# Mutating a minibinder against a DUF3231 family protein

The binder covered a largely hydrophobic surface of a DUF3231 family protein from Bacillales, where helices rich in aromatic side chains lay beside a long, mostly looped stretch carrying several charges. The binder, an 82-residue miniprotein, met this surface mainly through its second and third helices, the loop between them and its C-terminal end.

Target sequence: MTTLEKTHLTATEMGKLWATHVSNTMATCVISHFLKHVDDPEIKKIVEYASGLCGEIIQDIETIFQQADFPIPVGFTDQDVNLEAPRLFEDEFYLHYLQYSGKAGMSIYSVAVPLVTRKDIRDFFIRRLYDTAKLAAMVNDALIQKGALMNAPVIQPPTGVHFVEN

Starting binder sequence: GEEFDFDHPLYKNVPNELFQELLKFMKKYVRKGKTDEQKESLRKIVSYTAFGFALTDPDLFKKLLENPYIDKSDFSSVLDRN

Structure prediction before any mutation:
Amino acid sequence: MTTLEKTHLTATEMGKLWATHVSNTMATCVISHFLKHVDDPEIKKIVEYASGLCGEIIQDIETIFQQADFPIPVGFTDQDVNLEAPRLFEDEFYLHYLQYSGKAGMSIYSVAVPLVTRKDIRDFFIRRLYDTAKLAAMVNDALIQKGALMNAPVIQPPTGVHFVEN
Amino acid sequence: GEEFDFDHPLYKNVPNELFQELLKFMKKYVRKGKTDEQKESLRKIVSYTAFGFALTDPDLFKKLLENPYIDKSDFSSVLDRN
């Protein structure tokens, strides 16, 4: 009987899974307040999709910790958010929040992929990187439709001018 | 009432470009005339977001915990539970 099915987490695997869990529980708390107040039906659908994705990520990580006989992290909970607080932001902000939170999440996942040893943990980060990129595409499309996308500075293509005239 | 101070050193000294851009959008889209309840909710959201972004980089996380303006009690429940 091998220990592969109950294999330990490397320090890197534990750190990346823990950071992902805490950040996604944090996002869940913040997004839960957005959902209480969002009026725009297109933005609401995107925020709901993001909330569901966070929940799936959290559940997968908790399962991994449980199977490794590690204490399941708690992270942020509904005790960390006042859902009864009145609305704080205009709806368009929710798209910007998801844009930057998605970038942060993808940075964790993409870095984790080459650093983890267990196949199931690598496959998890690959899958969640792609899922978060899909969310980013939805957010970008909505921002474009609303004329609100903030682009990185563009680089002009070469126009045929060359420095060397010799 | 007094408006929320997005320029407080606690937030402005977080050395993370993504967080600083998001902080600009928070300031742009936040509603005015907040009650004390709304100000506390906003403080929590900004602080939690800074903490979450700090987790993308261990060096950034260390710098956040060393920031003399940070009130570690904002995160004690999460740190204590983990």

All structures and binding effects described here were computed, and none was observed experimentally. Each variant was made from the best design so far and compared with it. Mutations always refer to the binder.

## Lys34Leu

Lys34Leu brought a predicted gain of affinity. The lysine, in the loop before helix 3, had made no persistent contact, whereas leucine grazed the target's Leu88. A nonpolar neighbour plausibly suited that residue, although so light a touch was a thin explanation. Binder Tyr29 also stopped packing against target Glu90. The mutation was carried forward.

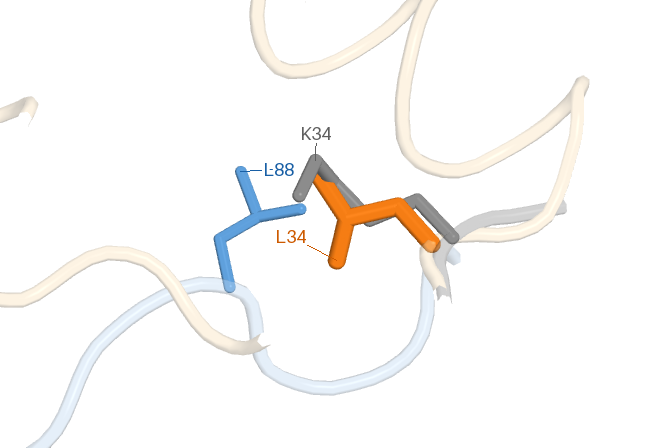
Lys34Leu beside target Leu88, with the old side chain in gray, the new one in orange and the target in blue. The close-ups each come from a single predicted structure, whose polar contacts are dashed; the description keeps to bonds found in a majority of the models.

## Glu21Tyr + Met26Tyr

With Glu21Tyr + Met26Tyr, the modelled interface was far worse than that of the best design so far. Position 21 in helix 2 still lay against the target's Tyr100. Further along, Met26 had reached target Phe89, Phe93 and Tyr97, but tyrosine kept only the phenylalanines. A rigid ring may have fitted this aromatic cluster less well than flexible methionine, though either mutation could have been responsible. The pair was dropped.

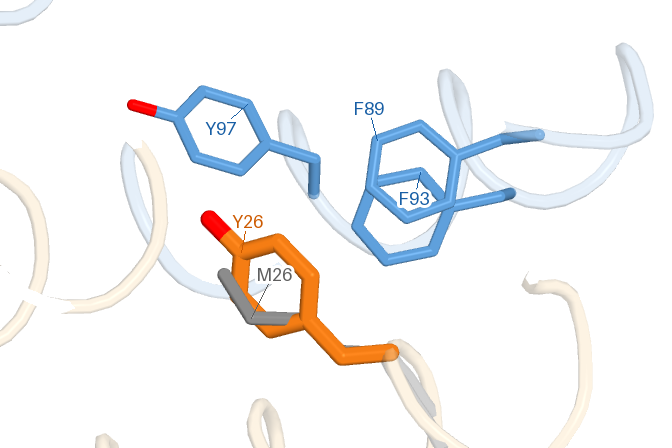
Met26Tyr with target Phe89, Phe93 and Tyr97.

## Tyr29Phe

Tyr29Phe left the predicted interaction essentially undisturbed. The ring, at the end of helix 2, still rested against the target's Glu92, Phe93 and His96. The hydrogen bond to target Glu92 disappeared with the hydroxyl, and the backbone bond to target Glu90 went too, suggesting that ring packing mattered more than either. Tyrosine was retained.

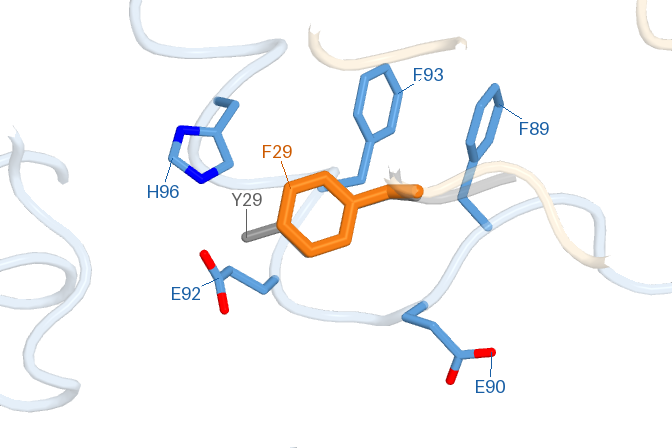
Tyr29Phe with target Phe89, Glu90, Glu92, Phe93 and His96.

## Glu21Trp + Val78Tyr

For Glu21Trp + Val78Tyr, the prediction was a loss of affinity. Tryptophan kept the contact with target Tyr100 and added Met150. In helix 5, tyrosine stayed against the target's Gly75 and Phe76 but exchanged Trp18 for Val22. The larger rings found new partners without benefit, and the contacts did not reveal which was at fault. Neither was kept.

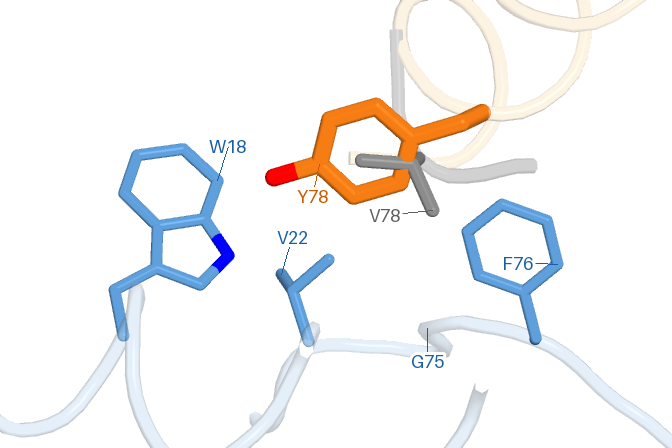
Val78Tyr with target Trp18, Val22, Gly75 and Phe76.

## Phe25His + Ile45Phe

Phe25His + Ile45Phe gave a computed interface poorer than that of the best design so far. Histidine in helix 2 preserved contacts with the target's Phe93, His96 and Tyr100 but lost Met150. In helix 3, Ile45 had touched target Val30, and phenylalanine also reached Phe34, Phe89, Phe93 and Tyr97.

Meanwhile, binder Met26 lost target Tyr97, and hydrogen bonds from binder Glu37 to target Asn82 and binder Thr49 to target Tyr97 disappeared. Crowding at 45 or added polarity at 25 could have accounted for the result. Both were discarded.

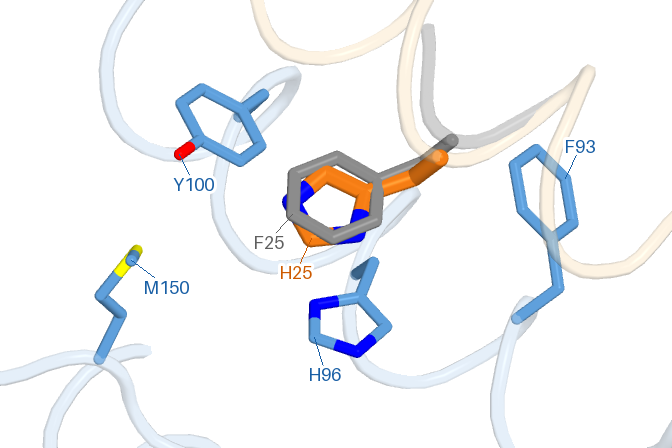
Phe25His with target Phe93, His96, Tyr100 and Met150.

## Val78Asp

After Val78Asp, the modelled interaction was about as strong as before. Aspartate gave up valine's contacts with the target's Trp18 and Phe76, stayed beside Gly75 and hydrogen-bonded to its backbone. A polar bond seemed to compensate for lost hydrophobic packing. Valine stayed.

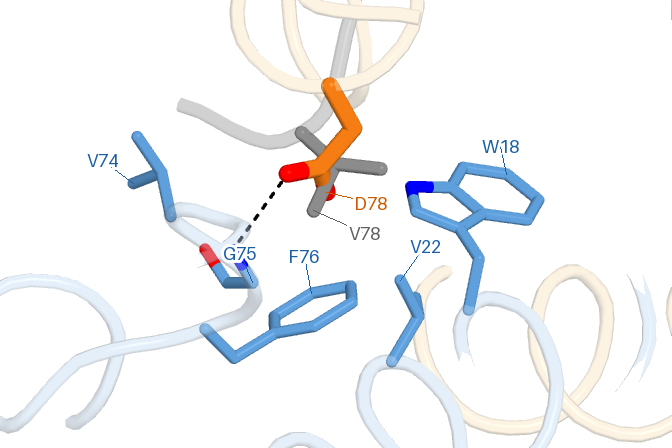
Val78Asp with target Trp18, Val22, Val74, Gly75 and Phe76.

## Leu18Asp + Phe51Trp

Leu18Asp + Phe51Trp raised the predicted affinity. Like leucine, aspartate in helix 2 lay against the target's Tyr100 and Lys103, but it also formed a salt bridge with the lysine. In helix 3, Phe51 had contacted target Val22 and Phe76, whereas tryptophan found no stable partner.

Elsewhere, binder Leu79 gained target Trp18, while binder Met26 and Thr49 both lost target Tyr97. The salt bridge was an attractive explanation, but neither mutation was tested alone. Both were carried forward.

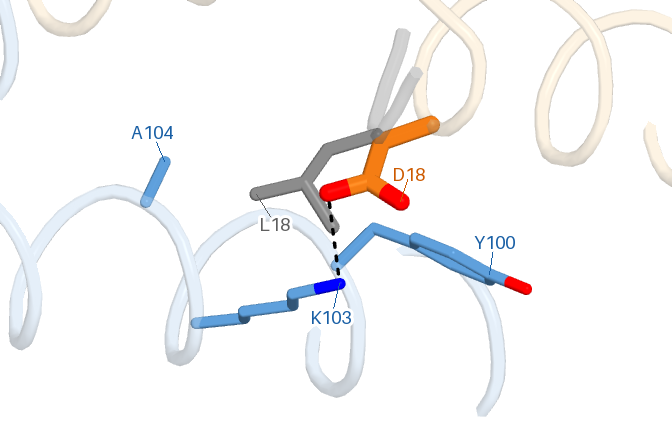
Leu18Asp with target Tyr100, Lys103 and Ala104.

## Phe25Leu + Ile70Phe

The interface modelled for Phe25Leu + Ile70Phe was roughly equal to that of the best design so far. Leucine maintained the contacts with target Phe93, His96 and Tyr100, so an aliphatic side chain appeared adequate here. Loop position 70 had no lasting target contact with either residue, and binder Tyr29 gained a hydrogen bond to target His96. The pair was not adopted.

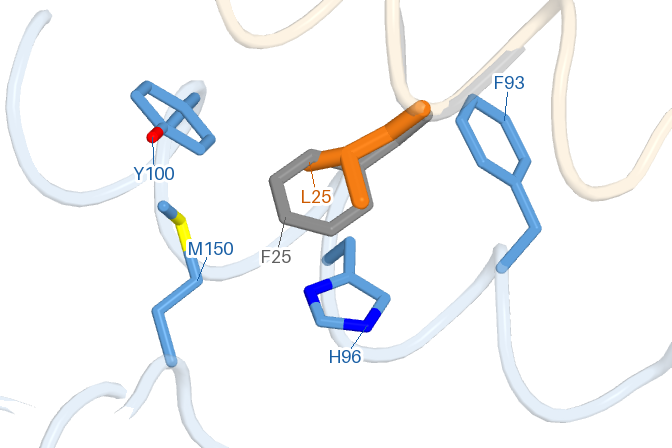
Phe25Leu with target Phe93, His96, Tyr100 and Met150.

## Arg31Glu

Arg31Glu left the computed interaction much as it was. Arginine, in the loop after helix 2, had formed a salt bridge with the target's Glu90 while sitting near the like-charged Arg87. Glutamate paired with target Arg87 instead and preserved the backbone hydrogen bond to target Leu88. Either charge could find a partner, which probably explained the tolerance. Arginine remained.

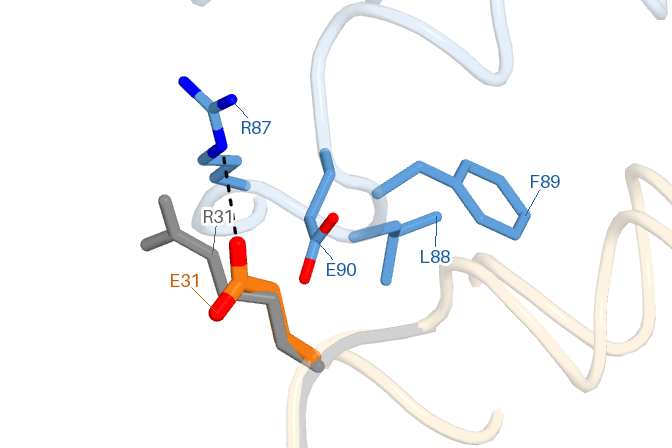
Arg31Glu with target Arg87, Leu88, Phe89 and Glu90.

## Leu55Gln + Asn82Ser

Predicted affinity fell with Leu55Gln + Asn82Ser. Leu55 in helix 3 had nestled against the target's Val22 and Ser23, whereas glutamine only brushed Trp18, Ala19 and Ser23. The binder's terminal Asn82 had touched target Pro73 and hydrogen-bonded to the backbone of Val74 and Gly75; the shorter serine merely contacted target Trp18. Looser packing and lost hydrogen bonds were both plausible costs, and the pair was set aside.

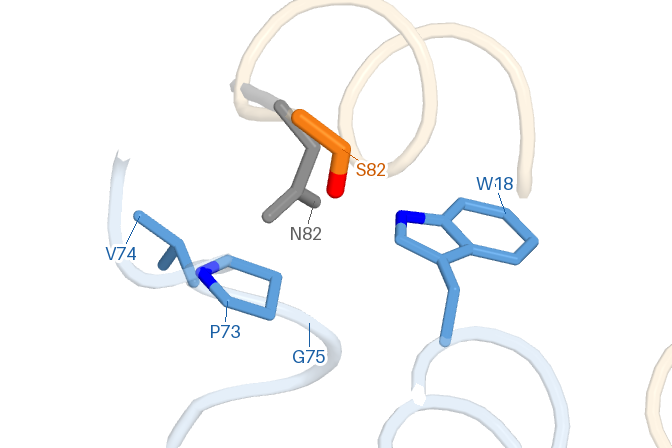
Asn82Ser with target Trp18, Pro73, Val74 and Gly75.

## Phe61Tyr + Ser77Arg

Phe61Tyr + Ser77Arg produced a modelled interface better than that of the best design so far. Position 61 in helix 4 had no consistent target contact before or after. In helix 5, Ser77 had only just reached the target's Asp80, and the longer, positive arginine formed a salt bridge with it. That pairing was the likelier source of the gain, although an indirect effect of Tyr61 remained possible. Both were carried forward.

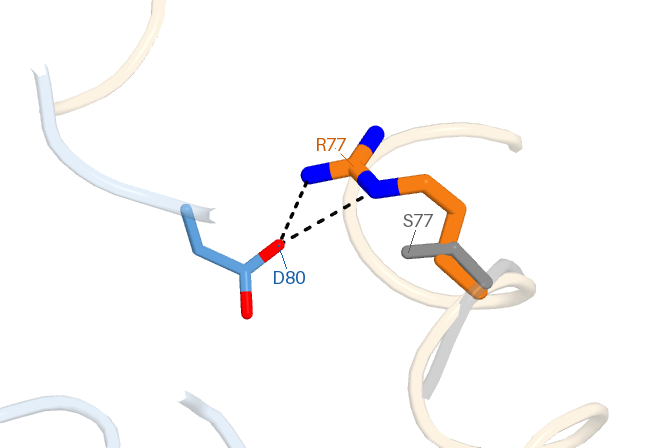
Ser77Arg beside target Asp80.

## Glu21Gln + Val30Pro

Glu21Gln + Val30Pro severely undermined the predicted interaction. Glutamine still lay against target Tyr100, but proline lost the contact binder Val30 had made with target Phe89. Backbone hydrogen bonds on either side also vanished, from binder Tyr29 to target Glu90 and binder Arg31 to target Leu88. Proline's constrained backbone may have distorted this loop, though its effect was not separated from that of Gln21. The variant was dropped.

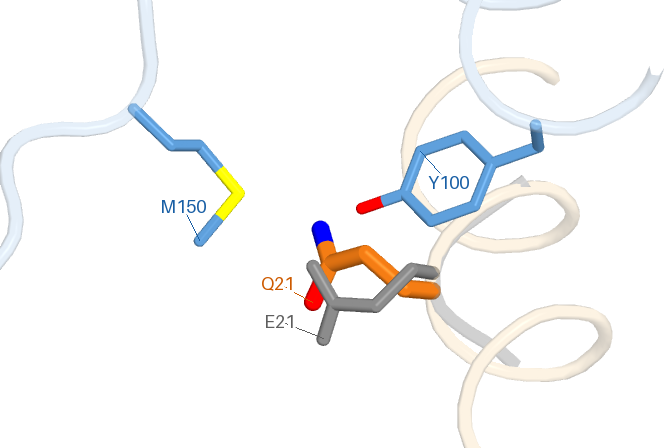
Glu21Gln with target Tyr100 and Met150.

## Glu21Lys + Met26Leu

The prediction for Glu21Lys + Met26Leu was weaker binding. Lysine kept the contact with target Tyr100, and leucine kept those with target Phe89 and Phe93, so the contacts did not explain the decline. Every variant that replaced Glu21 had fared worse, hinting that its negative charge helped, but each had carried a second mutation. Glu21 and Met26 stayed.

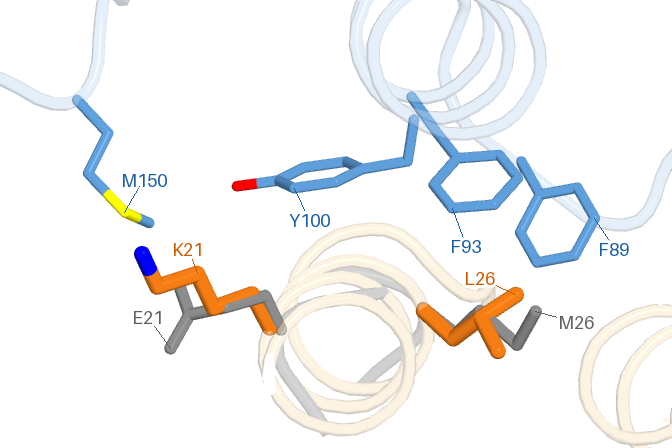
Met26Leu and Glu21Lys with target Phe89, Phe93, Tyr100 and Met150.

## Phe75Arg

With Phe75Arg, the computed interface was much worse than that of the best design so far. Phenylalanine in helix 5 had only skimmed the target's Trp18, Val22 and Phe76, and arginine held none of them. Binder Val78 also lost target Gly75. So large an effect from such light contacts suggested that the ring helped position the helix, or that a charge was unwelcome beside this hydrophobic patch. Phenylalanine was retained.

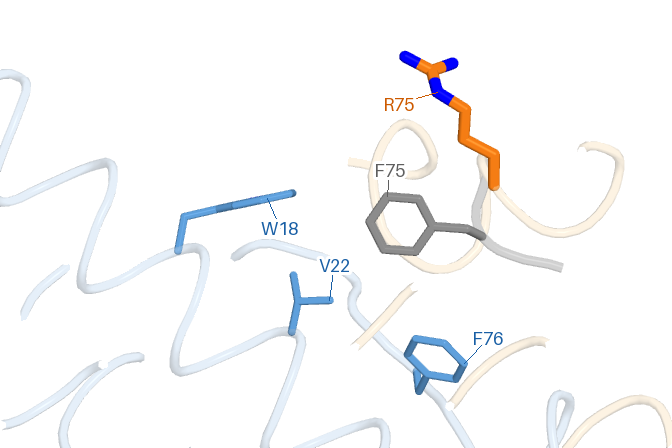
Phe75Arg with target Trp18, Val22 and Phe76.

## Lys44Asp + Ile45Arg

Lys44Asp + Ile45Arg greatly weakened the modelled interaction. In helix 3, Lys44 had lightly touched the target's Asp80, and aspartate, which would repel it, made no lasting contact. Ile45 had grazed target Val30, Leu88 and Phe89, whereas arginine contacted only Val30. Binder Glu37 also lost its hydrogen bond to target Asn82. Charge repulsion and a bulky, charged residue in nonpolar surroundings could both have contributed. Neither mutation was kept.

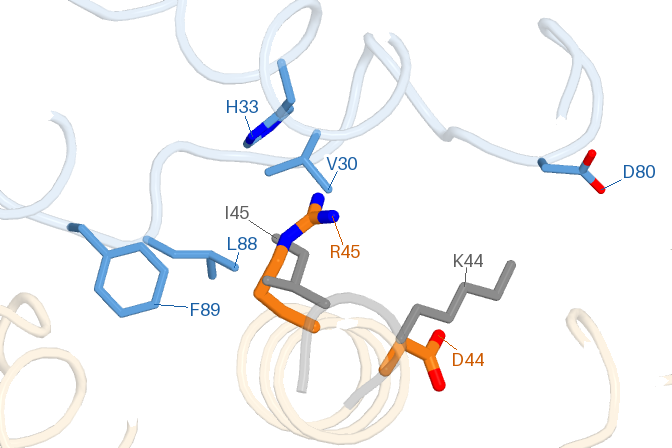
Ile45Arg and Lys44Asp with target Val30, His33, Asp80, Leu88 and Phe89.

## Phe75Ile + Arg77Glu

Phe75Ile + Arg77Glu led to a predicted loss of affinity. Isoleucine sat against the target's Phe76 but no longer reached Trp18 or Val22, and glutamate abolished the salt bridge with target Asp80. This fitted a preference for phenylalanine at 75 and positive charge at 77, without showing which mattered more. The pair was discarded.

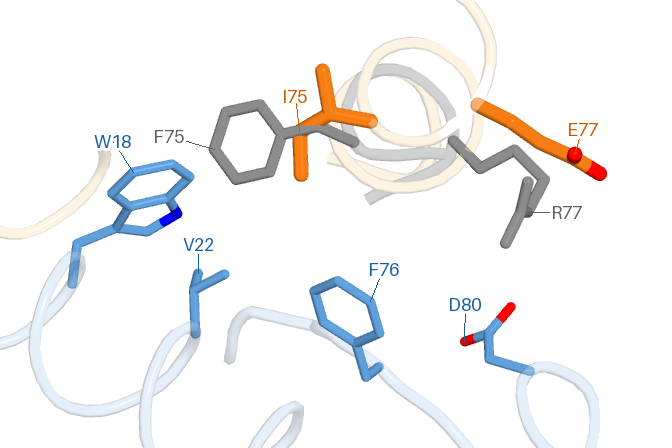
Phe75Ile and Arg77Glu with target Trp18, Val22, Phe76 and Asp80.

## The resulting design

The best design overall carried Leu18Asp + Lys34Leu + Phe51Trp + Phe61Tyr + Ser77Arg. Its predicted binding was far better than that of the starting design, and its interface was modelled with confidence.

Final binder sequence: GEEFDFDHPLYKNVPNEDFQELLKFMKKYVRKGLTDEQKESLRKIVSYTAWGFALTDPDLYKKLLENPYIDKSDFSRVLDRN

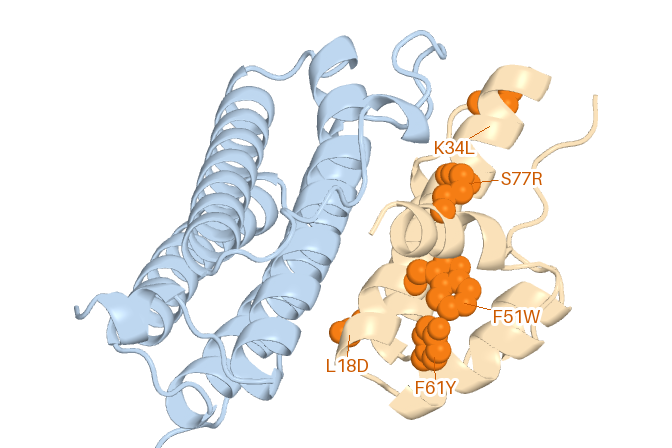
The whole final complex, with the target in pale blue, the binder in pale orange and the side chains that differ from the start as orange spheres.

## What this target wants from a binder

The predictions favored hydrophobic side chains at binder positions 22, 25, 26, 29 and 30, covering the target's Phe89, Phe93, His96, Tyr97 and Tyr100. Leucine appeared sufficient at 25 and phenylalanine at 29, while methionine remained the safest choice at 26. Binder Tyr48, Leu55, Phe75 and Leu79 covered a second patch around target Trp18, Val22, Met26 and Phe76, with the clearest evidence supporting phenylalanine at 75. Leucine was preferred to lysine at binder position 34, beside target Leu88.

Around these patches, the models favored complementary charges: binder Asp18 facing target Lys103, and binder Arg77 joining Arg81 at target Asp80, although both new salt bridges arrived with companion mutations. Binder position 31 accepted either charge, and 78 accepted valine or aspartate. Backbone hydrogen bonds from binder Arg31 to target Leu88, and from binder Asn82 to target Val74, looked worth preserving.

The predictions argued most directly against arginine at binder position 75. On the weaker evidence of paired mutations, they also discouraged proline at 30, bulky or charged residues at 45, acids at 44 or 77, glutamine at 55 and replacement of Glu21. Larger side chains that simply touched more of the target did not reliably improve predicted binding.